A binder for this site on the limonene-1,2-epoxide hydrolase domain-containing protein from Nocardiaceae faces a surface of mixed chemistry. Leucine, methionine and aromatic side chains lie among acids, bases and amides, spread over helices, strands and loops. The problem is to cover the nonpolar parts without crowding them or leaving polar groups buried and unpaired.

Target sequence: MVSPSNDKEQFVLDFFKGMGPDLESFKKTYRESLAEDVEWESVGFDHHPNLEDSLKYLDTLAEQTGMAYCDINVINIGSAGDLVFTERVDTMYRSDGSKIMDFRVAGVLEVRDGKIHRYTDYLDSLGTATQLQSLAQEMGHGAVGA

The starting binder is a helical miniprotein of 78 residues: SEEIREQARELARNLIDLASVHYEHAVESGDDRRAEELEAELEAYRSIAKEIGYELTEKQKKFFAYMARVAAERAARR

Modelled complex:
């Protein structure tokens, strides 16, 4: 369990605790915590240049994957000025508690004026694709050649 | 074993769904290069899904039809 060293780190920890327990609560936390002009990015995957687009993305994610909430396990947190740095494992869940996927993430959040203005995640996307290939190989289907 | 088959099918389901979200975002952003990369990725997942006996959901079938239309429109522009 990490302990925050200042109010900005505490703000980020509280933000991450608000990603559930359902989609409406998740979105409420985004509305309360993100600046209207926030830049929310998962580098190499998506970029949402404001709160409205970020909320729309949550809706799309829920529609396409069944996501209802996330469990954000913060491993390490630190800060410099307005920037908060986190090392995390983020897990996406459906409303019935089944796991969609987890991600090992390094993230940077810019906290000022009581809001998050930048929320940038760097994550490993290759691990899950590799896992699918390995499982298919164990089944003897020759997934390597697929 | 049946446990491994179920794990593989669940992972295929989730990978297709997540990649479809990224695809829609790339298309909305006008990022043709990224969209083409995701098309290749999604086709690979569909191929593996077929080999492991994963049946696409109706939403996933509609998504692949949509993806085919977008790709055809892009090809027509060239």
């Amino acid at each position: 369990m990490v302990s925050p060293s200042n109010d900005k780190e505490q703000f980020v920890l509280d933000f991450f605790k608000g990603m559930g327990p359902d989609l409406e609560s998740f979105k409420k936390t985004y509305r309360e915590s993100l600046a209207e002009d926030v830049e929310w990015e998962s580098v190499g995957f998506d970029h949402h240049p404001n709160l409205e687009d970020s909320l729309k993305y949550l809706d799309t994610l829920a529609e396409q994957t069944g996501m209802a909430y996330c469990d954000i396990n913060v491993i390490n947190i630190g800060s410099a000025g307005d920037l908060v740095f986190t090392e995390r494992v983020d897990t996406m869940y459906r409303s019935d508690g089944s796991k969609i996927m987890d991600f090992r993430v390094a993230g940077v959040l810019e906290v000022r004026d009581g809001k998050i203005h930048r929320y940038t995640d760097y994550l490993d996307s290759l691990g899950t694709a590799t896992q699918l290939q390995s499982l298919a190989q164990e089944m003897g289907h020759g997934a390597v050649g697929a | 074993s049946e446990e491994i088959r179920e794990q593989a099918r669940e992972l295929a389901r989730n990978l297709i769904d997540l990649a479809s979200v990224h695809y829609e975002h790339a298309v909305e952003s006008g990022d043709d290069r990224r969209a083409e990369e995701l098309e290749a990725e999604l086709e690979a997942y569909r191929s593996i899904a077929k080999e492991i006996g994963y049946e696409l959901t109706e939403k996933q079938k509609k998504f692949f039809a949509y993806m085919a239309r977008v790709a055809a429109e892009r090809a027509a522009r060239r």

All structures and effects described here are predictions from a model, and none has been checked by experiment. Each design is made from, and compared with, the parent sequence, meaning the best one found so far. Swaps always refer to the binder.

## Design 1: position 8

The swap is alanine 8 to serine, in the binder's first helix, where the alanine rests against target Leu135. Predicted affinity decreases, and the model finds no reliable bound arrangement. Serine is scarcely larger, so the likely cost is a hydroxyl group pressed against a nonpolar surface. The parent sequence stays.

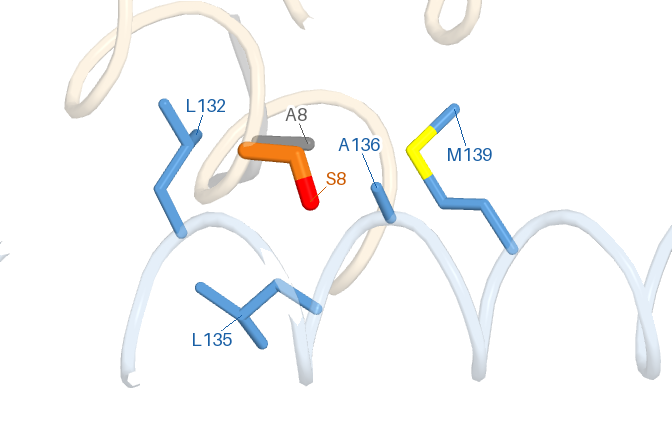
Alanine 8 to serine near target Leu132, Leu135, Ala136 and Met139, with the old side chain gray, the new one orange and target residues blue. Throughout, dashed lines are the polar contacts of just the one model drawn; the text counts only contacts that most of the models share.

## Design 2: position 18

Here the swap is leucine 18 to phenylalanine, replacing a first-helix residue that contacts target Met101 and Phe103. Predicted affinity is essentially unchanged. The ring keeps these partners and reaches target Leu61 and Met92, while binder His22 gains hydrogen bonds to target Asp46 and Tyr57. This hydrophobic patch appears to accept either side chain without rewarding the larger, and leucine is retained.

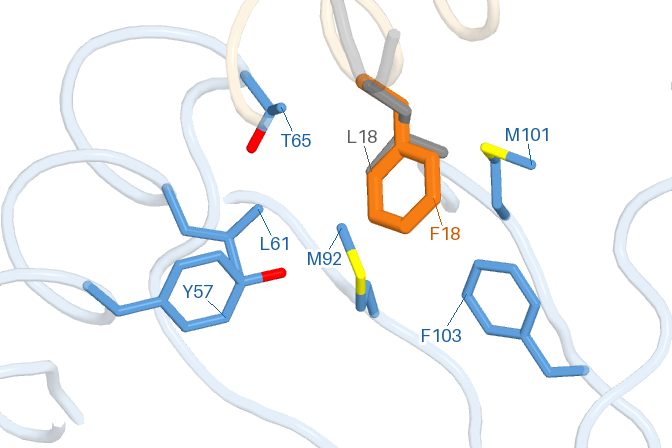
Leucine 18 to phenylalanine among target Tyr57, Leu61, Thr65, Met92, Met101 and Phe103.

## Design 3: positions 13, 17 and 59

This design combines arginine 13 to asparagine, aspartate 17 to glutamine and lysine 59 to arginine. Binder Arg13 lies near the like-charged target Arg94, Asp17 touches target Gln64 and Thr65, and Lys59, in the third helix, hydrogen-bonds to the backbone of target Glu63.

The result is expected to be a weaker binder and is set aside. Its placement on the target is uncertain, so contacts cannot show which swap is responsible. Any relief of charge repulsion at position 13 is not enough to carry the combination.

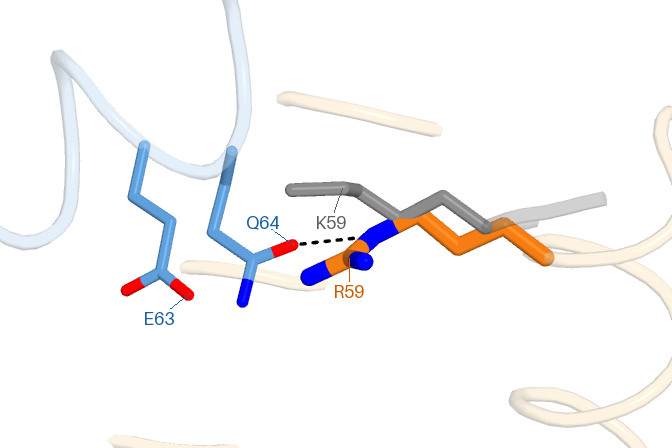
Lysine 59 to arginine beside target Glu63 and Gln64.

## Design 4: position 21

Binder Val21 nestles against Tyr57, Thr60, Leu61 and Gln64 on one target helix. Changing valine 21 to asparagine is predicted to weaken binding, and leaves the complex poorly defined. An amide here would probably give up its water without finding good replacement partners, a cost that valine avoids. Valine remains.

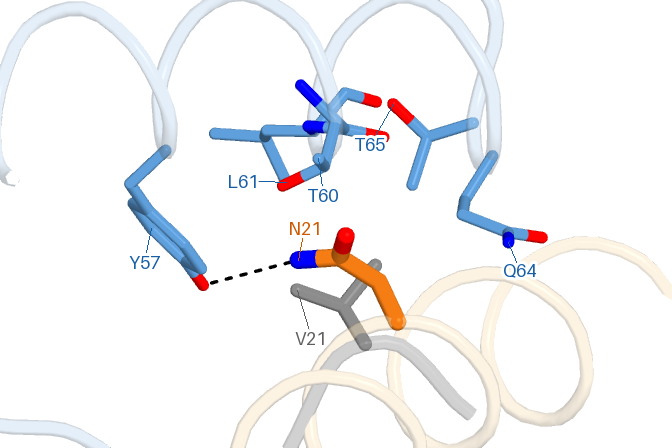
Valine 21 to asparagine against target Tyr57, Thr60, Leu61, Gln64 and Thr65.

## Design 5: positions 10, 12 and 17

The swaps are glutamate 10 to aspartate, alanine 12 to leucine and aspartate 17 to leucine. In the parent sequence, Glu10 forms a salt bridge with target Arg94, Ala12 meets target Leu132, and Asp17 lies against target Gln64 and Thr65.

Predicted affinity decreases sharply, with no dependable docking, and the design is dropped. The shorter acid may miss its partner, Leu12 may crowd the target, or Leu17 may suit its polar neighbors poorly. These possibilities cannot be separated.

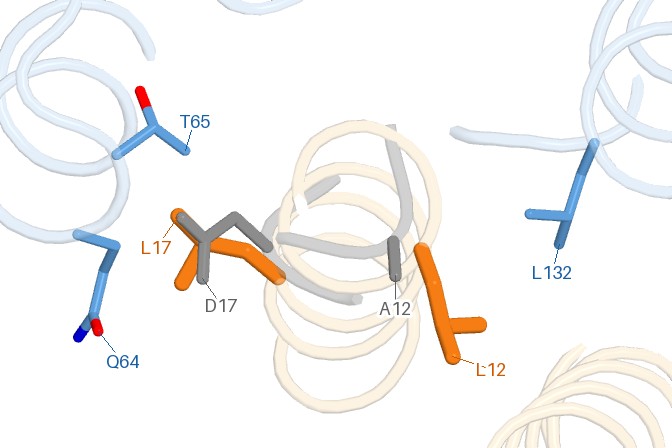
Aspartate 17 to leucine and alanine 12 to leucine, with target Gln64, Thr65 and Leu132.

## Design 6: positions 5, 11 and 25

Arginine 5 to glutamine, leucine 11 to alanine and histidine 25 to phenylalanine are made together. Binder Arg5 touches target Met139, and Leu11 covers target Gln131 and Leu132. His25 contacts target Asp46 and hydrogen-bonds to the backbone of target His47.

The combination is expected to bind about as well as the parent sequence, which is kept. Gln5 still meets target Met139, but Ala11 only grazes target Leu132 and Leu135. Phe25 settles against target His48, Tyr57 and Thr60, and binder His22 gains a hydrogen bond to target Tyr57. Better packing at position 25 may offset a loss at position 11.

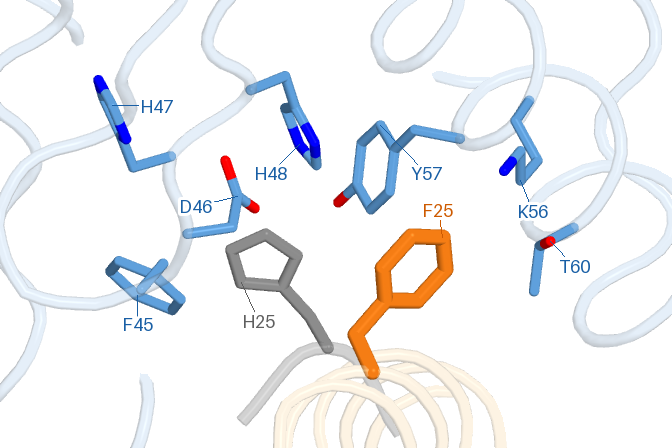
Histidine 25 to phenylalanine near target Phe45, Asp46, His47, His48, Lys56, Tyr57 and Thr60.

## Design 7: position 8

The swap alanine 8 to glutamate replaces the methyl group facing target Leu135 with a long acid. A much weaker binder is predicted, and no convincing complex emerges. Both bulk and charge could be costly against this nonpolar part of the target, so the swap is not adopted.

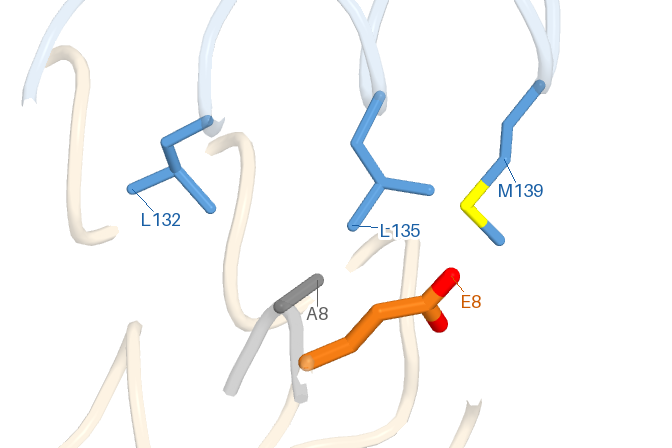
Alanine 8 to glutamate near target Leu132, Leu135 and Met139.

## Design 8: position 14

Binder Asn14 hydrogen-bonds to target Arg94 and to the backbone of target Ile100, against which it also packs. The swap asparagine 14 to aspartate is predicted to weaken binding, and the binder's position becomes uncertain. An acid might seem a good match for the arginine, but aspartate lacks the amide's hydrogen-bond donor, which the target backbone may require. Asparagine stays.

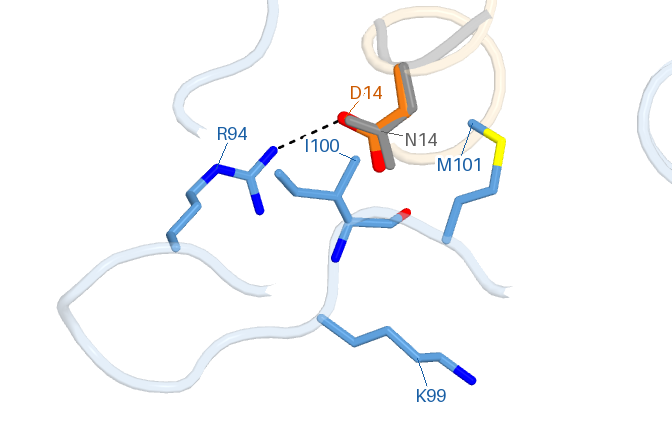
Asparagine 14 to aspartate beside target Arg94, Lys99, Ile100 and Met101.

## Design 9: position 22

This design changes histidine 22 to aspartate, where the histidine leans on target Phe45. Predicted affinity hardly moves, and the parent sequence is unchanged. The new carboxylate lies near the like-charged target Asp46. That this is tolerated suggests that the histidine contributes little, or that a smaller side chain compensates for the repulsion.

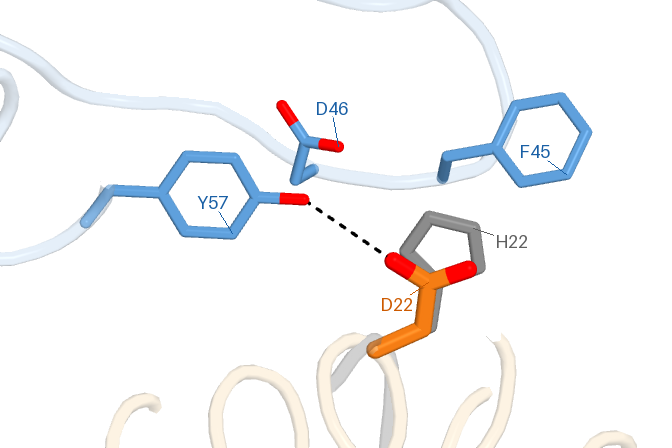
Histidine 22 to aspartate near target Phe45, Asp46 and Tyr57.

## Design 10: position 15

The swap is leucine 15 to phenylalanine, at a residue tucked between target Met101, Thr128 and Leu132. Predicted affinity falls, the model cannot place the binder with confidence, and leucine is kept. Both side chains are hydrophobic, so shape is the likelier problem: a rigid ring may not fit the space that leucine fills.

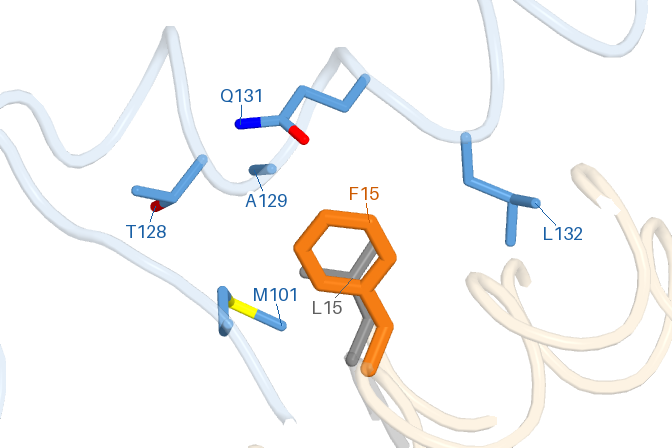
Leucine 15 to phenylalanine among target Met101, Thr128, Ala129, Gln131 and Leu132.

## Design 11: position 8

With alanine 8 to isoleucine, the binder's contact with target Leu135 passes to a larger, branched hydrocarbon. This is predicted to weaken binding greatly, and no trustworthy bound structure results. Since isoleucine adds no polarity, the inference is that the helices approach too closely here to admit its bulk. Alanine is retained.

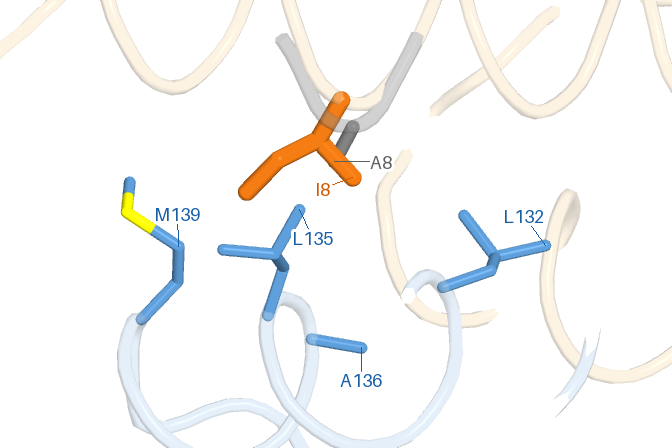
Alanine 8 to isoleucine near target Leu132, Leu135, Ala136 and Met139.

## Design 12: positions 9, 17 and 25

The swaps are arginine 9 to tyrosine, aspartate 17 to asparagine and histidine 25 to phenylalanine. Binder Arg9 has no lasting target contact, Asp17 touches target Gln64 and Thr65, and His25 engages target Asp46 and the backbone of target His47.

Predicted affinity increases, and this becomes the parent sequence. Tyr9 only brushes target Met139. Asn17 keeps the aspartate's contacts and adds a hydrogen bond to the backbone of target Gln64, while Phe25 again lies against target His48, Tyr57 and Thr60. Elsewhere, binder Asn14 reaches target Met101, His22 touches target Asp46 and bonds to target Tyr57, and Glu24 loses its hydrogen bond to target Gln64. The new donor and the aromatic packing are plausible contributors, but no swap is tested alone.

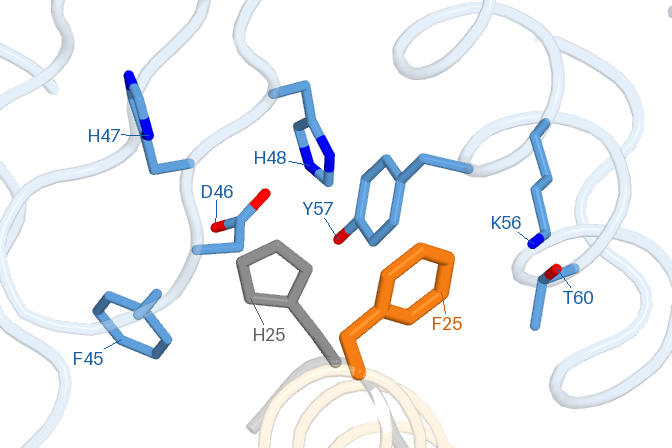
Histidine 25 to phenylalanine with target Phe45, Asp46, His47, His48, Lys56, Tyr57 and Thr60.

## Design 13: position 29

Binder Ser29, toward the end of the first helix, has no regular partner on the target. The swap serine 29 to tyrosine is expected to give a stronger binder and is carried forward. Tyrosine hydrogen-bonds to target His48, and binder Glu24 recovers its bond to target Gln64. The longer side chain probably spans a gap that serine cannot, extending the interface.

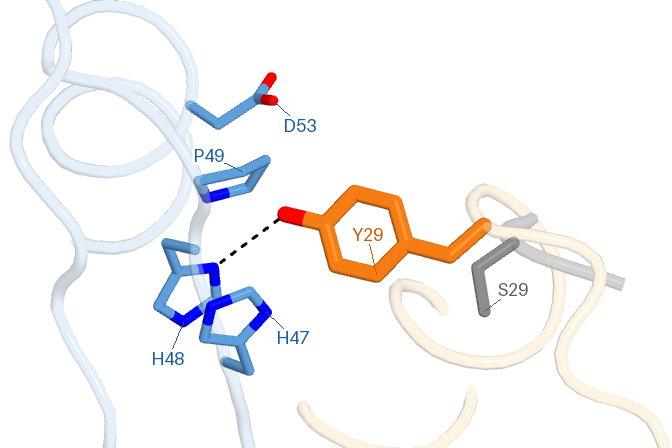
Serine 29 to tyrosine near target His47, His48, Pro49 and Asp53.

## Design 14: position 22

The swap is histidine 22 to serine. By now the histidine contacts target Phe45, Asp46 and Tyr57, with a hydrogen bond to the last. The change is predicted to strengthen binding, and serine joins the parent sequence.

Ser22 hydrogen-bonds to target Asp46. Binder Tyr29 gains packing against target His48 and Pro49, and Arg34 against target Gly44, although binder Leu15, Asn17 and Leu18 lose contact with target Thr128, Thr65 and Met101, respectively. A small, neutral donor may let this end of the helix settle while complementing the acid that aspartate would repel.

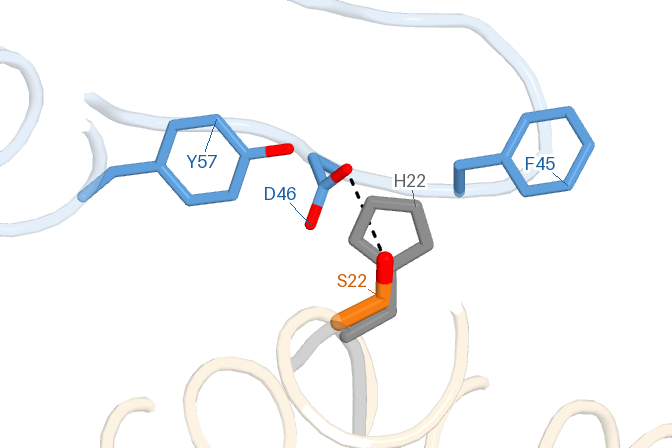
Histidine 22 to serine beside target Phe45, Asp46 and Tyr57.

## Design 15: position 37

The swap glutamate 37 to arginine reverses a charge in the second helix, at a residue with no persistent target contact. Predicted affinity rises, and the swap is kept.

Arg37 also stays clear of the target. However, binder Arg34 leaves target Gly44 to form a salt bridge with target Glu41 and touch target Asp46, and binder Lys59 hydrogen-bonds to target Gln64. The effect seems indirect: removing a nearby acid may free Arg34, or the added positive charge may suit this acidic region.

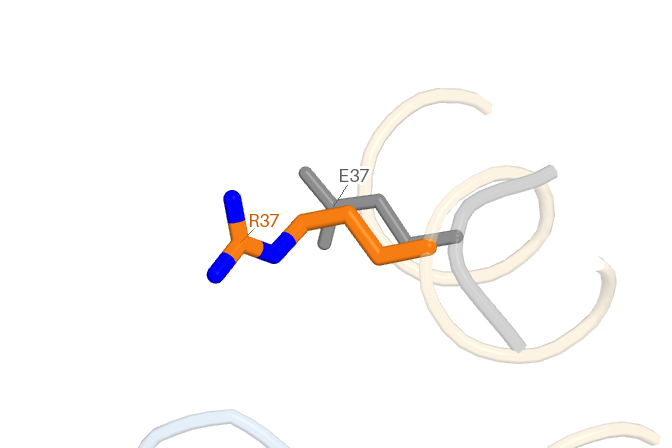
Glutamate 37 to arginine, with no target residue close enough to be drawn.

## Design 16: position 29

Binder Tyr29 now hydrogen-bonds to target His48 and lies against His48, Pro49 and Asp53. With tyrosine 29 to asparagine, predicted affinity decreases steeply, so tyrosine stays. Asn29 makes only glancing contact with target His47. Like serine, it can form hydrogen bonds but apparently lacks the reach and broad surface needed here.

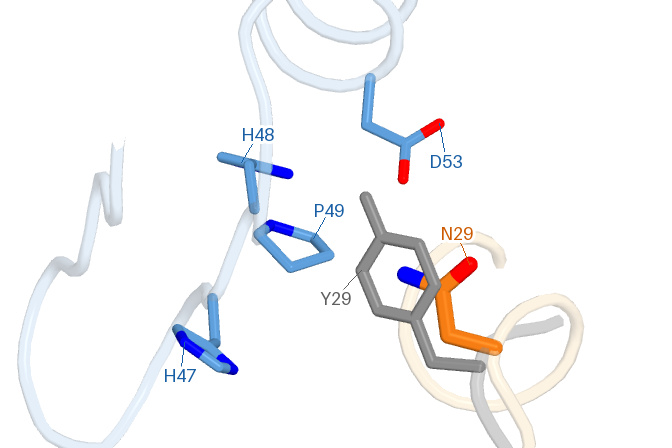
Tyrosine 29 to asparagine near target His47, His48, Pro49 and Asp53.

## Design 17: position 7

The swap is glutamine 7 to glutamate, at another residue touching target Leu135. No appreciable change in affinity is predicted, and glutamine is kept. Glu7 preserves the contact, though binder Lys59 loses its hydrogen bond to target Gln64. The packing probably relies on the carbon chain both residues share, with the tip left in solvent.

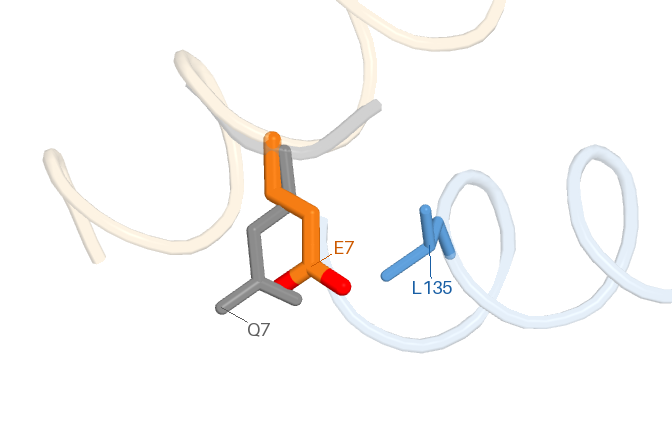
Glutamine 7 to glutamate beside target Leu135.

## Design 18: position 8

Alanine 8 to glutamate is tried on the current parent sequence, where the alanine still meets target Leu135. The design is expected to be a weaker binder and is not carried forward.

This time a complex is defined, with Glu8 against target Leu135 and Met139. Binder Leu38 gains contact with target Phe45, while Ile52 loses target Met139. The glutamate can evidently be accommodated, but probably at the cost of disturbed packing and a charge among nonpolar neighbors.

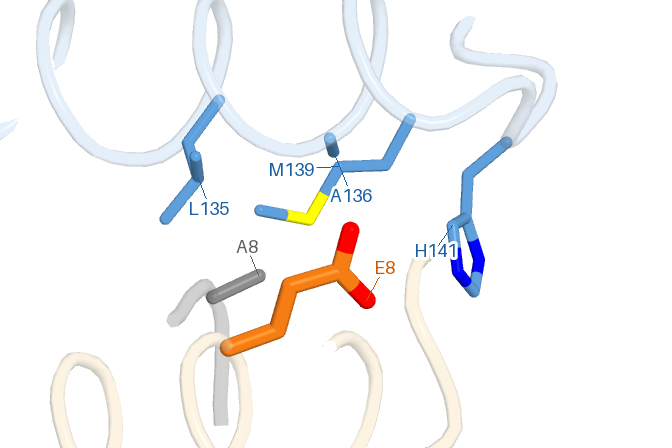
Alanine 8 to glutamate near target Leu135, Ala136, Met139 and His141.

## Design 19: position 22

The swap serine 22 to tryptophan replaces the hydroxyl bonded to target Asp46 with a large ring system. Predicted affinity decreases substantially, and serine is retained.

Trp22 contacts target Phe45, Asp46 and Tyr57 and hydrogen-bonds to the latter two, while binder Tyr45 loses its bond to target Thr128. The rich local contacts do not explain the result. Strain from the added bulk is a possibility, consistent with serine also outperforming histidine.

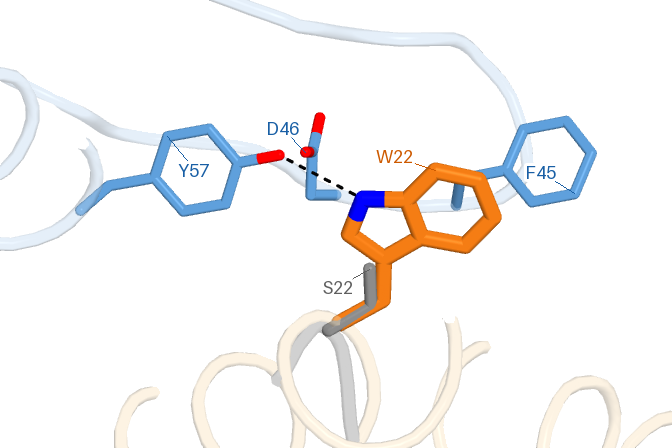
Serine 22 to tryptophan among target Phe45, Asp46 and Tyr57.

## What the target asks of a binder

The best sequence is design 15, which has a confidently modelled interface and is expected to be a much stronger binder than the start. Its changed residues are Tyr9, Asn17, Ser22, Phe25, Tyr29 and Arg37.

Final sequence: SEEIREQAYELARNLINLASVSYEFAVEYGDDRRAERLEAELEAYRSIAKEIGYELTEKQKKFFAYMARVAAERAARR

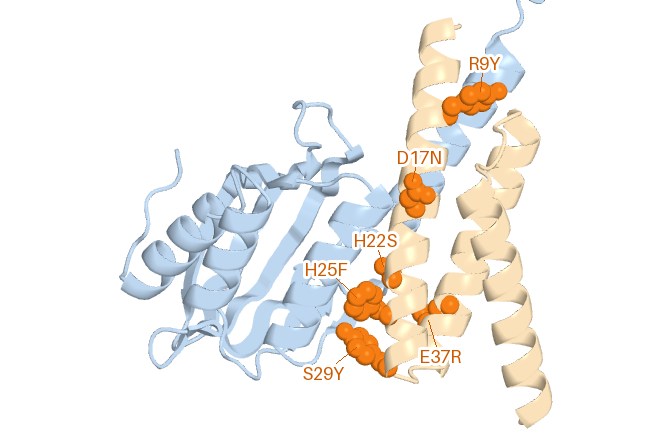
The final complex, with the target pale blue, the binder pale orange and side chains that differ from the start shown as orange spheres.

The predictions favor an interface carried mainly by the binder's first helix, with closely fitted nonpolar side chains: alanine at position 8 against target Leu135, leucine at 15 between target Met101 and Leu132, and valine at 21 against target Tyr57 and Thr60. Position 18 accepts leucine or phenylalanine. Binder Leu11, Ile48 and Ile52 add further nonpolar cover, though none is varied alone.

Among polar contacts, the predictions favor an amide at position 14 for the target Ile100 backbone and Arg94, and a small, neutral donor at 22 for target Asp46. Near target His48 they favor the reach of tyrosine at 29. Phe25 and Asn17 fit this picture but are supported only as part of a combination. Binder Glu10, Glu28 and Arg34 pair with target Arg94, Lys56 and Glu41, and arginine at 37 appears to help indirectly.

The changes to avoid, according to the model, are bulk or polarity at position 8, an acid at 14, phenylalanine at 15, an amide at 21, tryptophan at 22 and a short side chain at 29.